The target is a response regulator from the Parcubacteria group, or possibly one domain of it.

Target sequence: MNTKVKILIIEDDKDQIFMYRFKFEKEGFAFFSARTGAEGIKTAKTEKPDLILLDLILINESGVDILEKLKADEAVKNIPVIILTNLAKKELKARAQELGIVDFIIKTQILPAELVARVKKALKI

Starting minibinder: QEEEEEEERDRELMRILLRFIYEYLEEGRGGPEFRAALRRIIENGRFDLEEVRALFRAFRSAIQ

All structures and binding outcomes here were computed, and none was measured in an assay.

For the first mutant, Leu13Asn + Phe59Trp + Arg60Leu, we'd expect weaker binding than for the starting design, which remained the incumbent. In that design, binder Leu13 lay against target Asp13 and Gln16, and Phe59 against target Met19. Binder Arg60 formed a salt bridge with target Asp15 and leaned on Phe18. The mutant could not be placed reliably on the target, so the cost of each mutation was unclear.

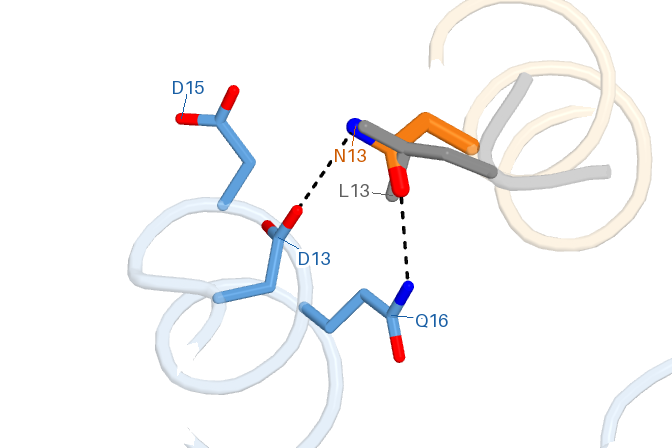
Binder Leu13Asn near target Asp13, Asp15 and Gln16, with the old side chain in gray, the new one in orange and target residues in blue. Throughout, dashed lines are the polar contacts of just the one model drawn; the description keeps to bonds found in a majority of the models.

Arg40Asp + Arg60Met + Ser61Arg probably left the binder holding the target more tightly, and this mutant became the incumbent. Binder positions 40 and 61 had no lasting target contact before or after. Met60, in helix 3, gave up the bridge to target Asp15 but lay against both Phe18 and Phe22. A flexible, nonpolar side chain plausibly suited those aromatic rings, though it was never tested alone. Helix 1 contacts shifted too: binder Glu12 reached target Thr108, Ile16 reached Met19 and Phe20 reached Phe22, while Leu17 left Met19, Phe20 left Tyr20 and Glu23 lost its bridge to Lys23.

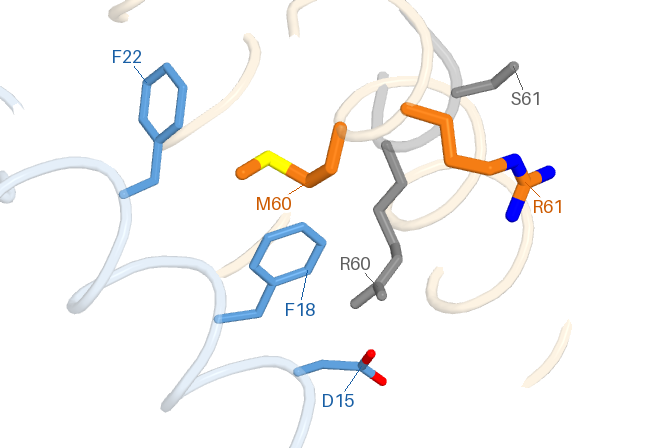
Binder Arg60Met and Ser61Arg, with target Asp15, Phe18 and Phe22.

Leu13Lys + Ile16Thr may have made the binder less potent than the incumbent, and it was dropped. In helix 1, Leu13 had touched target Gln16, while Ile16 had rested against target Met19, Lys107 and Thr108. No dependable pose emerged for the mutant. Threonine is smaller and more polar than isoleucine and may have filled that site poorly, but Lys13 could also have contributed.

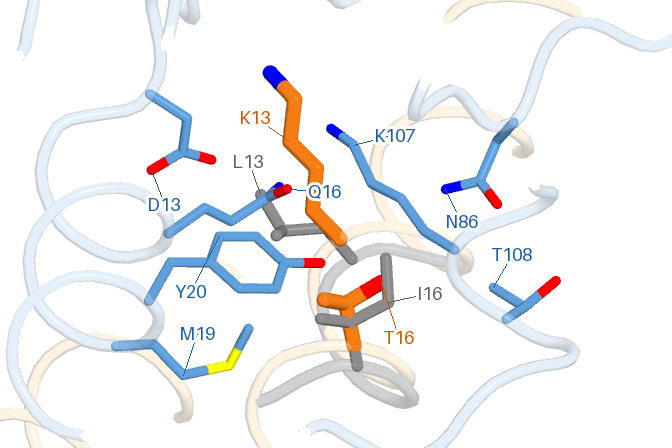
Binder Ile16Thr and Leu13Lys, with target Asp13, Gln16, Met19, Tyr20, Asn86, Lys107 and Thr108.

With Glu27Gln + Phe56Asn + Ile63Val, we'd expect binding far weaker than the incumbent's. Binder Glu27 had only grazed target Lys23, but in helix 3, Phe56 had covered target Asp15 and Met19, and Ile63 had met Phe22. The mutant's position on the target was uncertain. Replacing an aromatic ring with a small amide while also trimming Ile63 would remove much of this helix's nonpolar surface, a plausible reason for the loss.

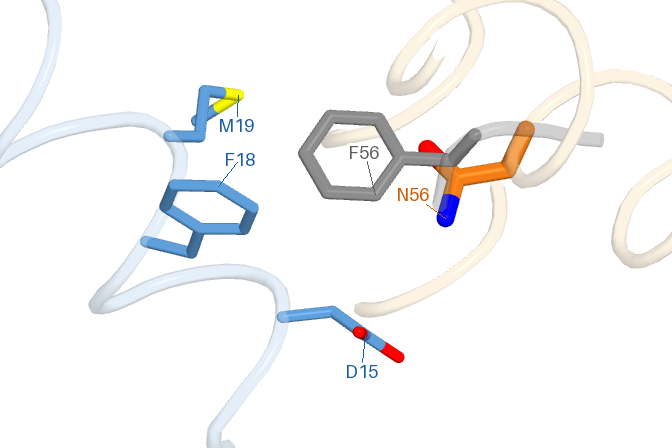
Binder Phe56Asn near target Asp15, Phe18 and Met19, with the mutant laid onto the earlier design's pose.

Most likely, Phe20Met + Arg53Lys + Ile63Met left the binder gripping much less tightly. Binder Phe20 had sat among target Met19, Phe22 and Pro112, Arg53 had bridged to target Asp13 and Asp15, and Ile63 had touched Phe22. No convincing pose was found afterward. These swaps look conservative, but methionine lacks a flat ring, and lysine keeps the charge without arginine's broad hydrogen-bonding group. Any of the three could have mattered.

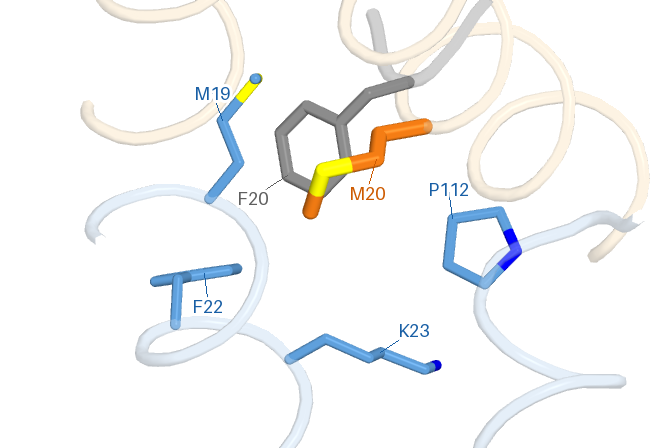
Binder Phe20Met, with target Met19, Phe22, Lys23 and Pro112.

Arg19Ala + Phe20Trp + Tyr24Ile may have lowered potency relative to the incumbent. Binder Arg19 had hydrogen-bonded to the backbone of target Thr108, whereas Ala19 only brushed Leu111. Trp20 kept the phenylalanine's partners, target Met19, Phe22 and Pro112. Ile24 scarcely reached target Phe22, where the tyrosine had rested, and binder Leu17 lost touch with target Asp15. The shortened side chains at 19 and 24 offered the simplest explanation, although the tryptophan could not be cleared.

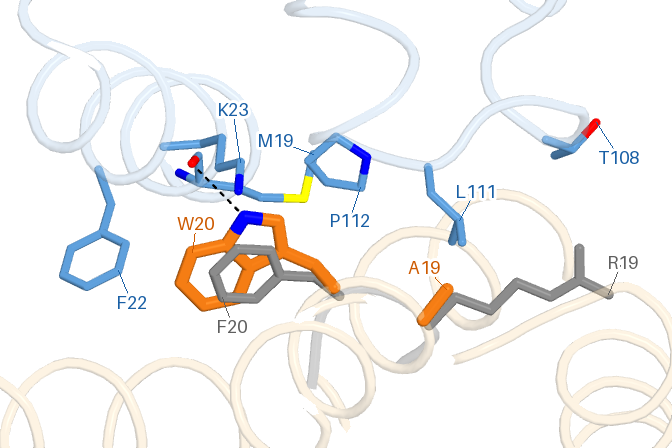
Binder Phe20Trp and Arg19Ala, with target Met19, Phe22, Lys23, Thr108, Leu111 and Pro112.

For Leu13Gln + Arg15Thr + Arg19Lys, we'd expect stronger binding than the incumbent's, and all three mutations were carried forward. Binder Thr15 settled against target Thr108, which the arginine had hardly reached. Lys19 kept the hydrogen bond to the Thr108 backbone and added contact with target Leu111. Gln13 only skimmed target Asp13 and Gln16, but binder Ile16 picked up Gln16, and Glu23 regained its salt bridge with target Lys23. Together, the mutations seemed to seat helix 1 more snugly against the target loop.

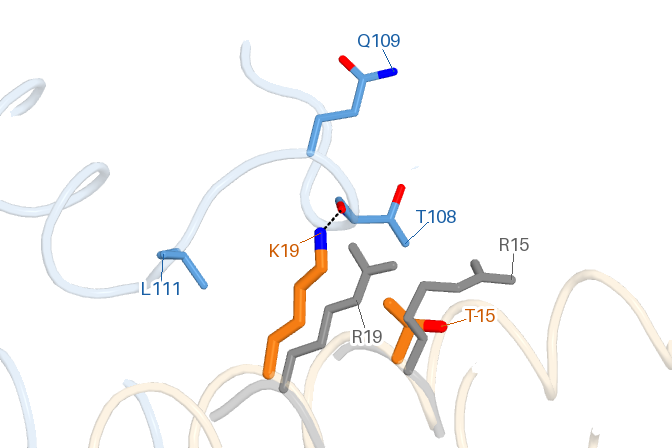
Binder Arg19Lys and Arg15Thr, with target Thr108, Gln109 and Leu111.

Glu12Gln + Leu17Val + Phe20Leu probably loosened binding a great deal. Binder Glu12 had lain against target Asn86 and Thr108, Leu17 against Asp15, and Phe20 against Met19, Phe22 and Pro112. The mutant had no trustworthy pose. Leucine cannot reproduce an aromatic face, and valine is shorter than leucine and less comfortable in a helix, so poorer packing along helix 1 was a reasonable guess.

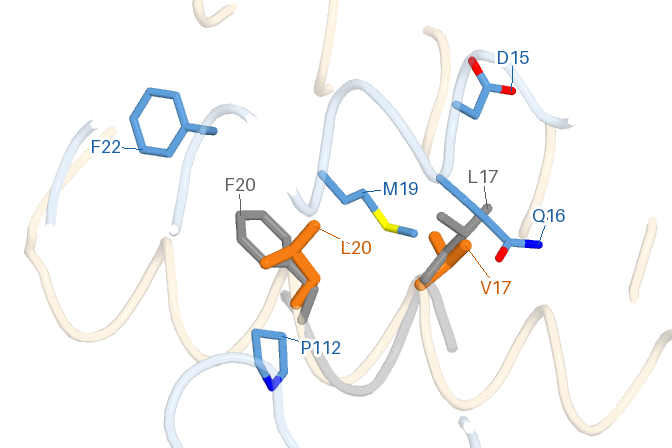
Binder Phe20Leu and Leu17Val, with target Asp15, Gln16, Met19, Phe22 and Pro112.

Thr15His + Glu23Tyr may have left the binder about as potent as the incumbent, which was retained. Binder His15 made only glancing contact with target Thr108. Tyr23 traded the glutamate's bridge to target Lys23, its hydrogen bond to the Ala113 backbone and its contacts with Pro112 and Ala113 for a place against Leu111. Binder Arg53 also moved closer against target Asp15. The new packing perhaps offset the lost polar bonds, so Glu23 appeared replaceable despite looking well connected.

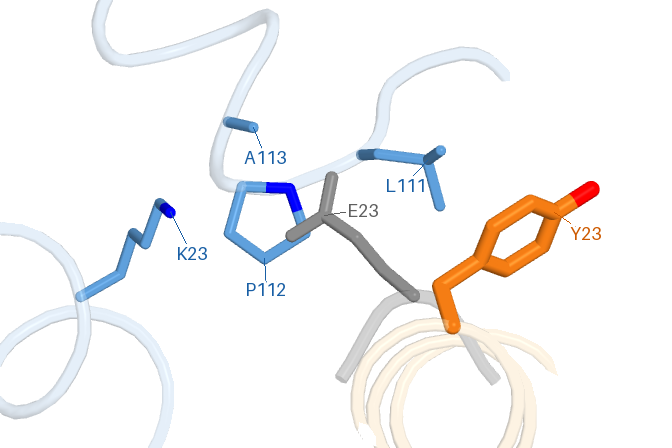
Binder Glu23Tyr, with target Lys23, Leu111, Pro112 and Ala113.

For Glu12Asp + Ile63Ala + Gln64Phe, we'd expect binding to fall below the incumbent's. Binder Asp12 still met target Asn86 and Thr108, but Ala63 no longer reached target Phe22. At the binder's C-terminus, Phe64 lay against Phe22, whereas the glutamine had touched Phe18, and binder Phe56 gained contact with Phe18. A ring on the mobile chain end may have been a poor substitute for an isoleucine held by the helix.

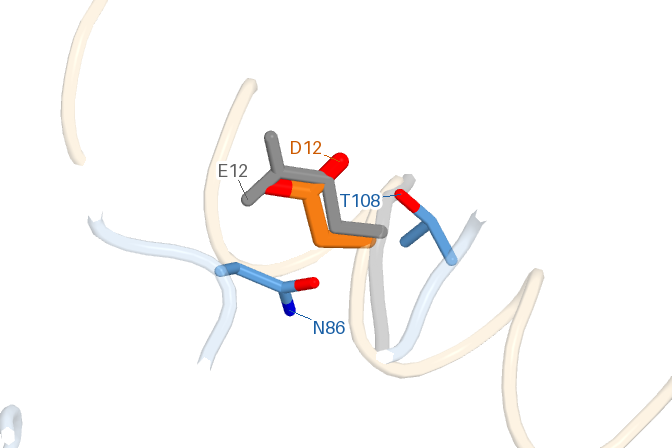
Binder Glu12Asp, with target Asn86 and Thr108.

In all likelihood, Leu17Ala + Phe20Trp + Ile63Val left the binder attached far less tightly. The original binder residues had contacted target Asp15 (Leu17), Met19, Phe22 and Pro112 (Phe20), and Phe22 again (Ile63). The new complex could not be modelled with confidence. Trp20 had held its contacts in an earlier mutant, so shrinking positions 17 and 63, or pairing that with the larger ring, seemed the likelier problem.

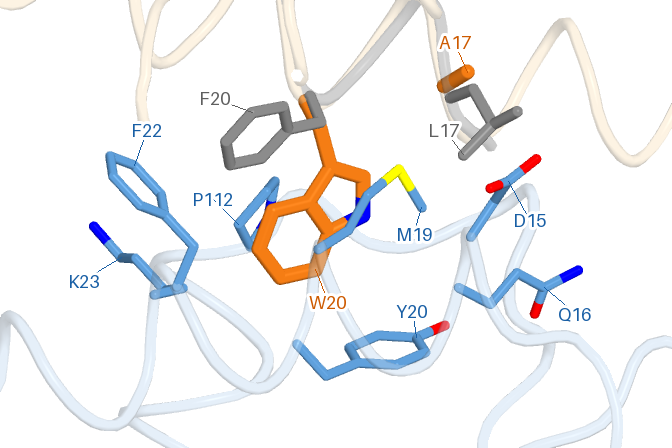
Binder Phe20Trp and Leu17Ala, with target Asp15, Gln16, Met19, Tyr20, Phe22, Lys23 and Pro112.

Glu12Tyr + Ile16Trp + Lys19Ile may have rendered the binder much less potent than the incumbent. All three binder positions had faced target Thr108, with Ile16 also enclosed by Gln16, Met19 and Lys107. No reliable arrangement was found for the mutant. Two large rings could have crowded this stretch, and an isoleucine side chain cannot donate the hydrogen bond that Lys19 had made to the target backbone.

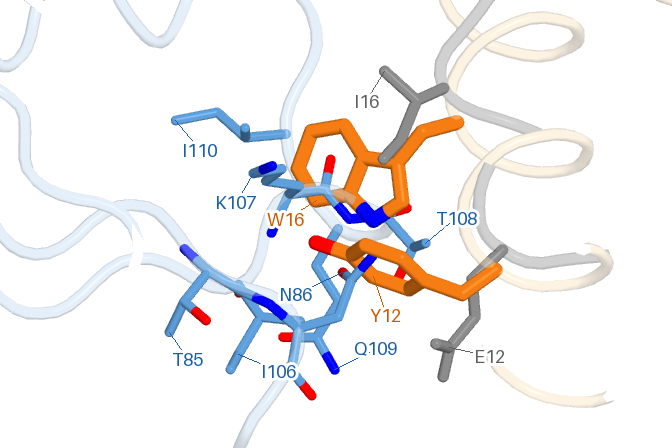
Binder Ile16Trp and Glu12Tyr near target Thr85, Asn86 and Ile106 through Ile110, with the mutant laid onto the earlier design's pose.

With Glu8Arg + Arg29Asn + Leu55Phe, we'd expect binding stronger than the incumbent's, so this mutant took over. None of these binder positions had held a steady target contact, and afterward only Asn29, in a loop, lightly touched target Lys26. Arg29 had been near that lysine in the starting design, so removing a like charge might have helped, but the contacts did not really explain the gain.

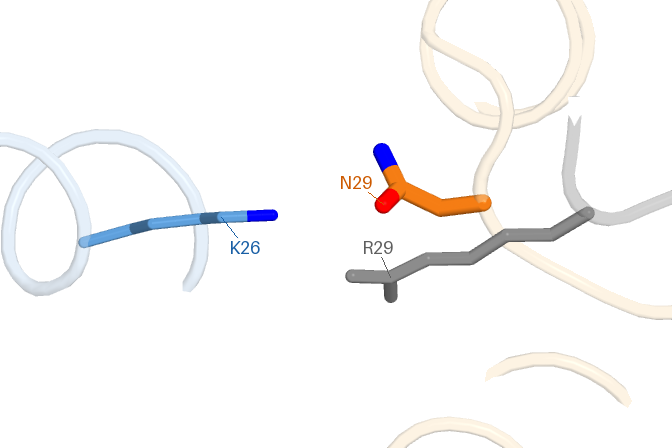
Binder Arg29Asn near target Lys26, with the old binder laid onto the new pose.

Thr15Ile + Glu27Gln + Arg57Leu probably weakened the binder's hold sharply. Binder Ile15 still rested on target Thr108. However, Glu27 had been forming a salt bridge with target Lys23, and Arg57 one with target Asp15, and their neutral replacements hardly touched those partners. Binder Lys19 also lost its hydrogen bond to the Thr108 backbone. New hydrogen bonds from binder Gln13 to target Asp13 and Gln16 apparently did not compensate, which suggested that the charge pairs mattered, though neither was tested alone.

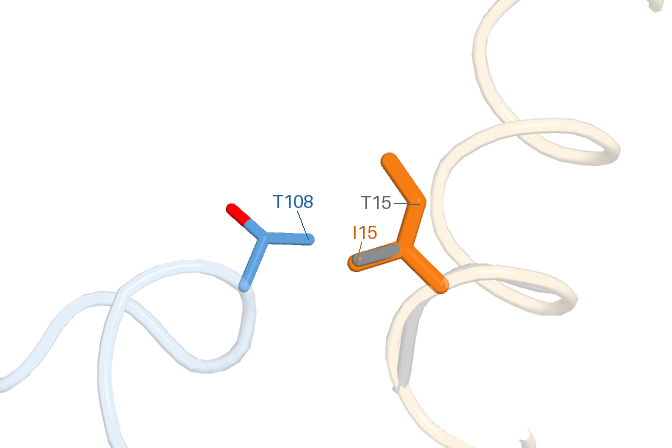
Binder Thr15Ile, with target Thr108.

Tyr22Glu + Ala36Gln may have made the binder more potent, and it became the incumbent. Neither binder position, in helix 1 and helix 2 respectively, made a persistent target contact before or after. An effect on the binder's own helices or overall charge was conceivable, but the interface offered no explanation.

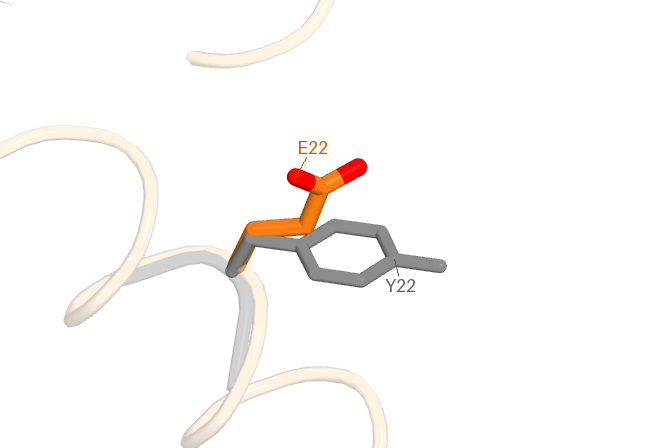
Binder Tyr22Glu, with no target residue close enough to be drawn.

For Leu25Phe + Gly31Thr, we'd expect weaker binding than the incumbent's. Both binder positions stayed clear of the target, and the only added contact, binder Arg57 against target Asp15, did not account for a loss. Glycine allows loop conformations that threonine resists, and a larger residue at 25 might have disturbed the binder's own packing.

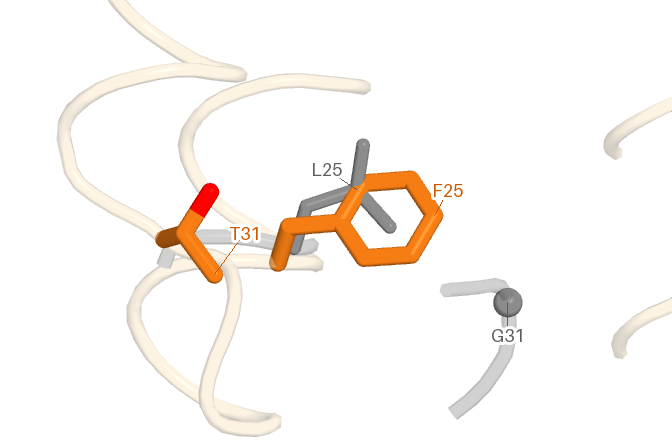
Binder Leu25Phe and Gly31Thr, with no target residue close enough to be drawn.

Ile41Phe + Ala54Arg probably left the binder holding on less tightly, and the incumbent stayed. These binder positions, in helices 2 and 3, did not engage the target in either design. Binder Arg57 again lay closer against target Asp15. The contacts left the result unexplained, although the bulkier side chains might have strained the helical bundle.

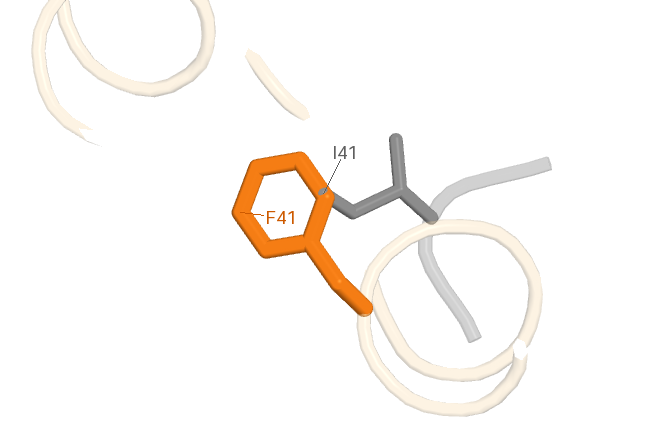
Binder Ile41Phe, with no target residue close enough to be drawn.

The best design overall was the Tyr22Glu + Ala36Gln mutant, which also carried Arg40Asp + Arg60Met + Ser61Arg, Leu13Gln + Arg15Thr + Arg19Lys and Glu8Arg + Arg29Asn + Leu55Phe. It was predicted to bind far more strongly than the starting design, with a confidently modelled interface.

Final minibinder: QEEEEEERRDREQMTILLKFIEEYLEEGNGGPEFRQALRDIIENGRFDLEEVRAFFRAFMRAIQ

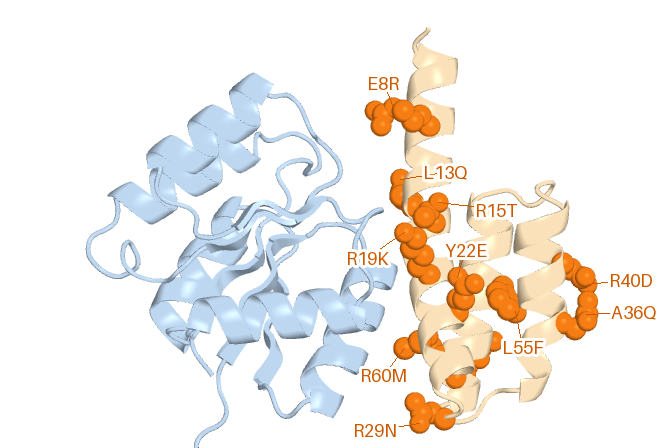
The whole final complex, with the target in pale blue, the binder in pale orange and the side chains that differ from the start as orange spheres.

Mutations always came in groups, so preferences at single positions remain inferences. The predictions favored a nonpolar center over target Phe18, Met19, Phe22 and Pro112, supplied by binder helices 1 and 3. That meant aromatic residues at 20, 24 and 56, medium-sized aliphatic ones at 16, 17 and 63, and methionine at 60. Along the target loop around Thr108, they favored binder Glu12, a compact Thr15 and a long hydrogen-bond donor such as Lys19.

Around that center, the predictions favored complementary charges: binder Arg53 facing target Asp13 and Asp15, Arg57 facing Asp15, and Glu27 facing Lys23. Binder Glu23 also paired with Lys23, but tyrosine was tolerated there alongside His15. The changes to avoid, on these predictions, were shrinking the nonpolar contacts, replacing Phe20, putting large rings at 12 and 16, and neutralizing positions 27 and 57 together. Mutations away from the target moved predicted binding in both directions, so those positions could not be treated as free.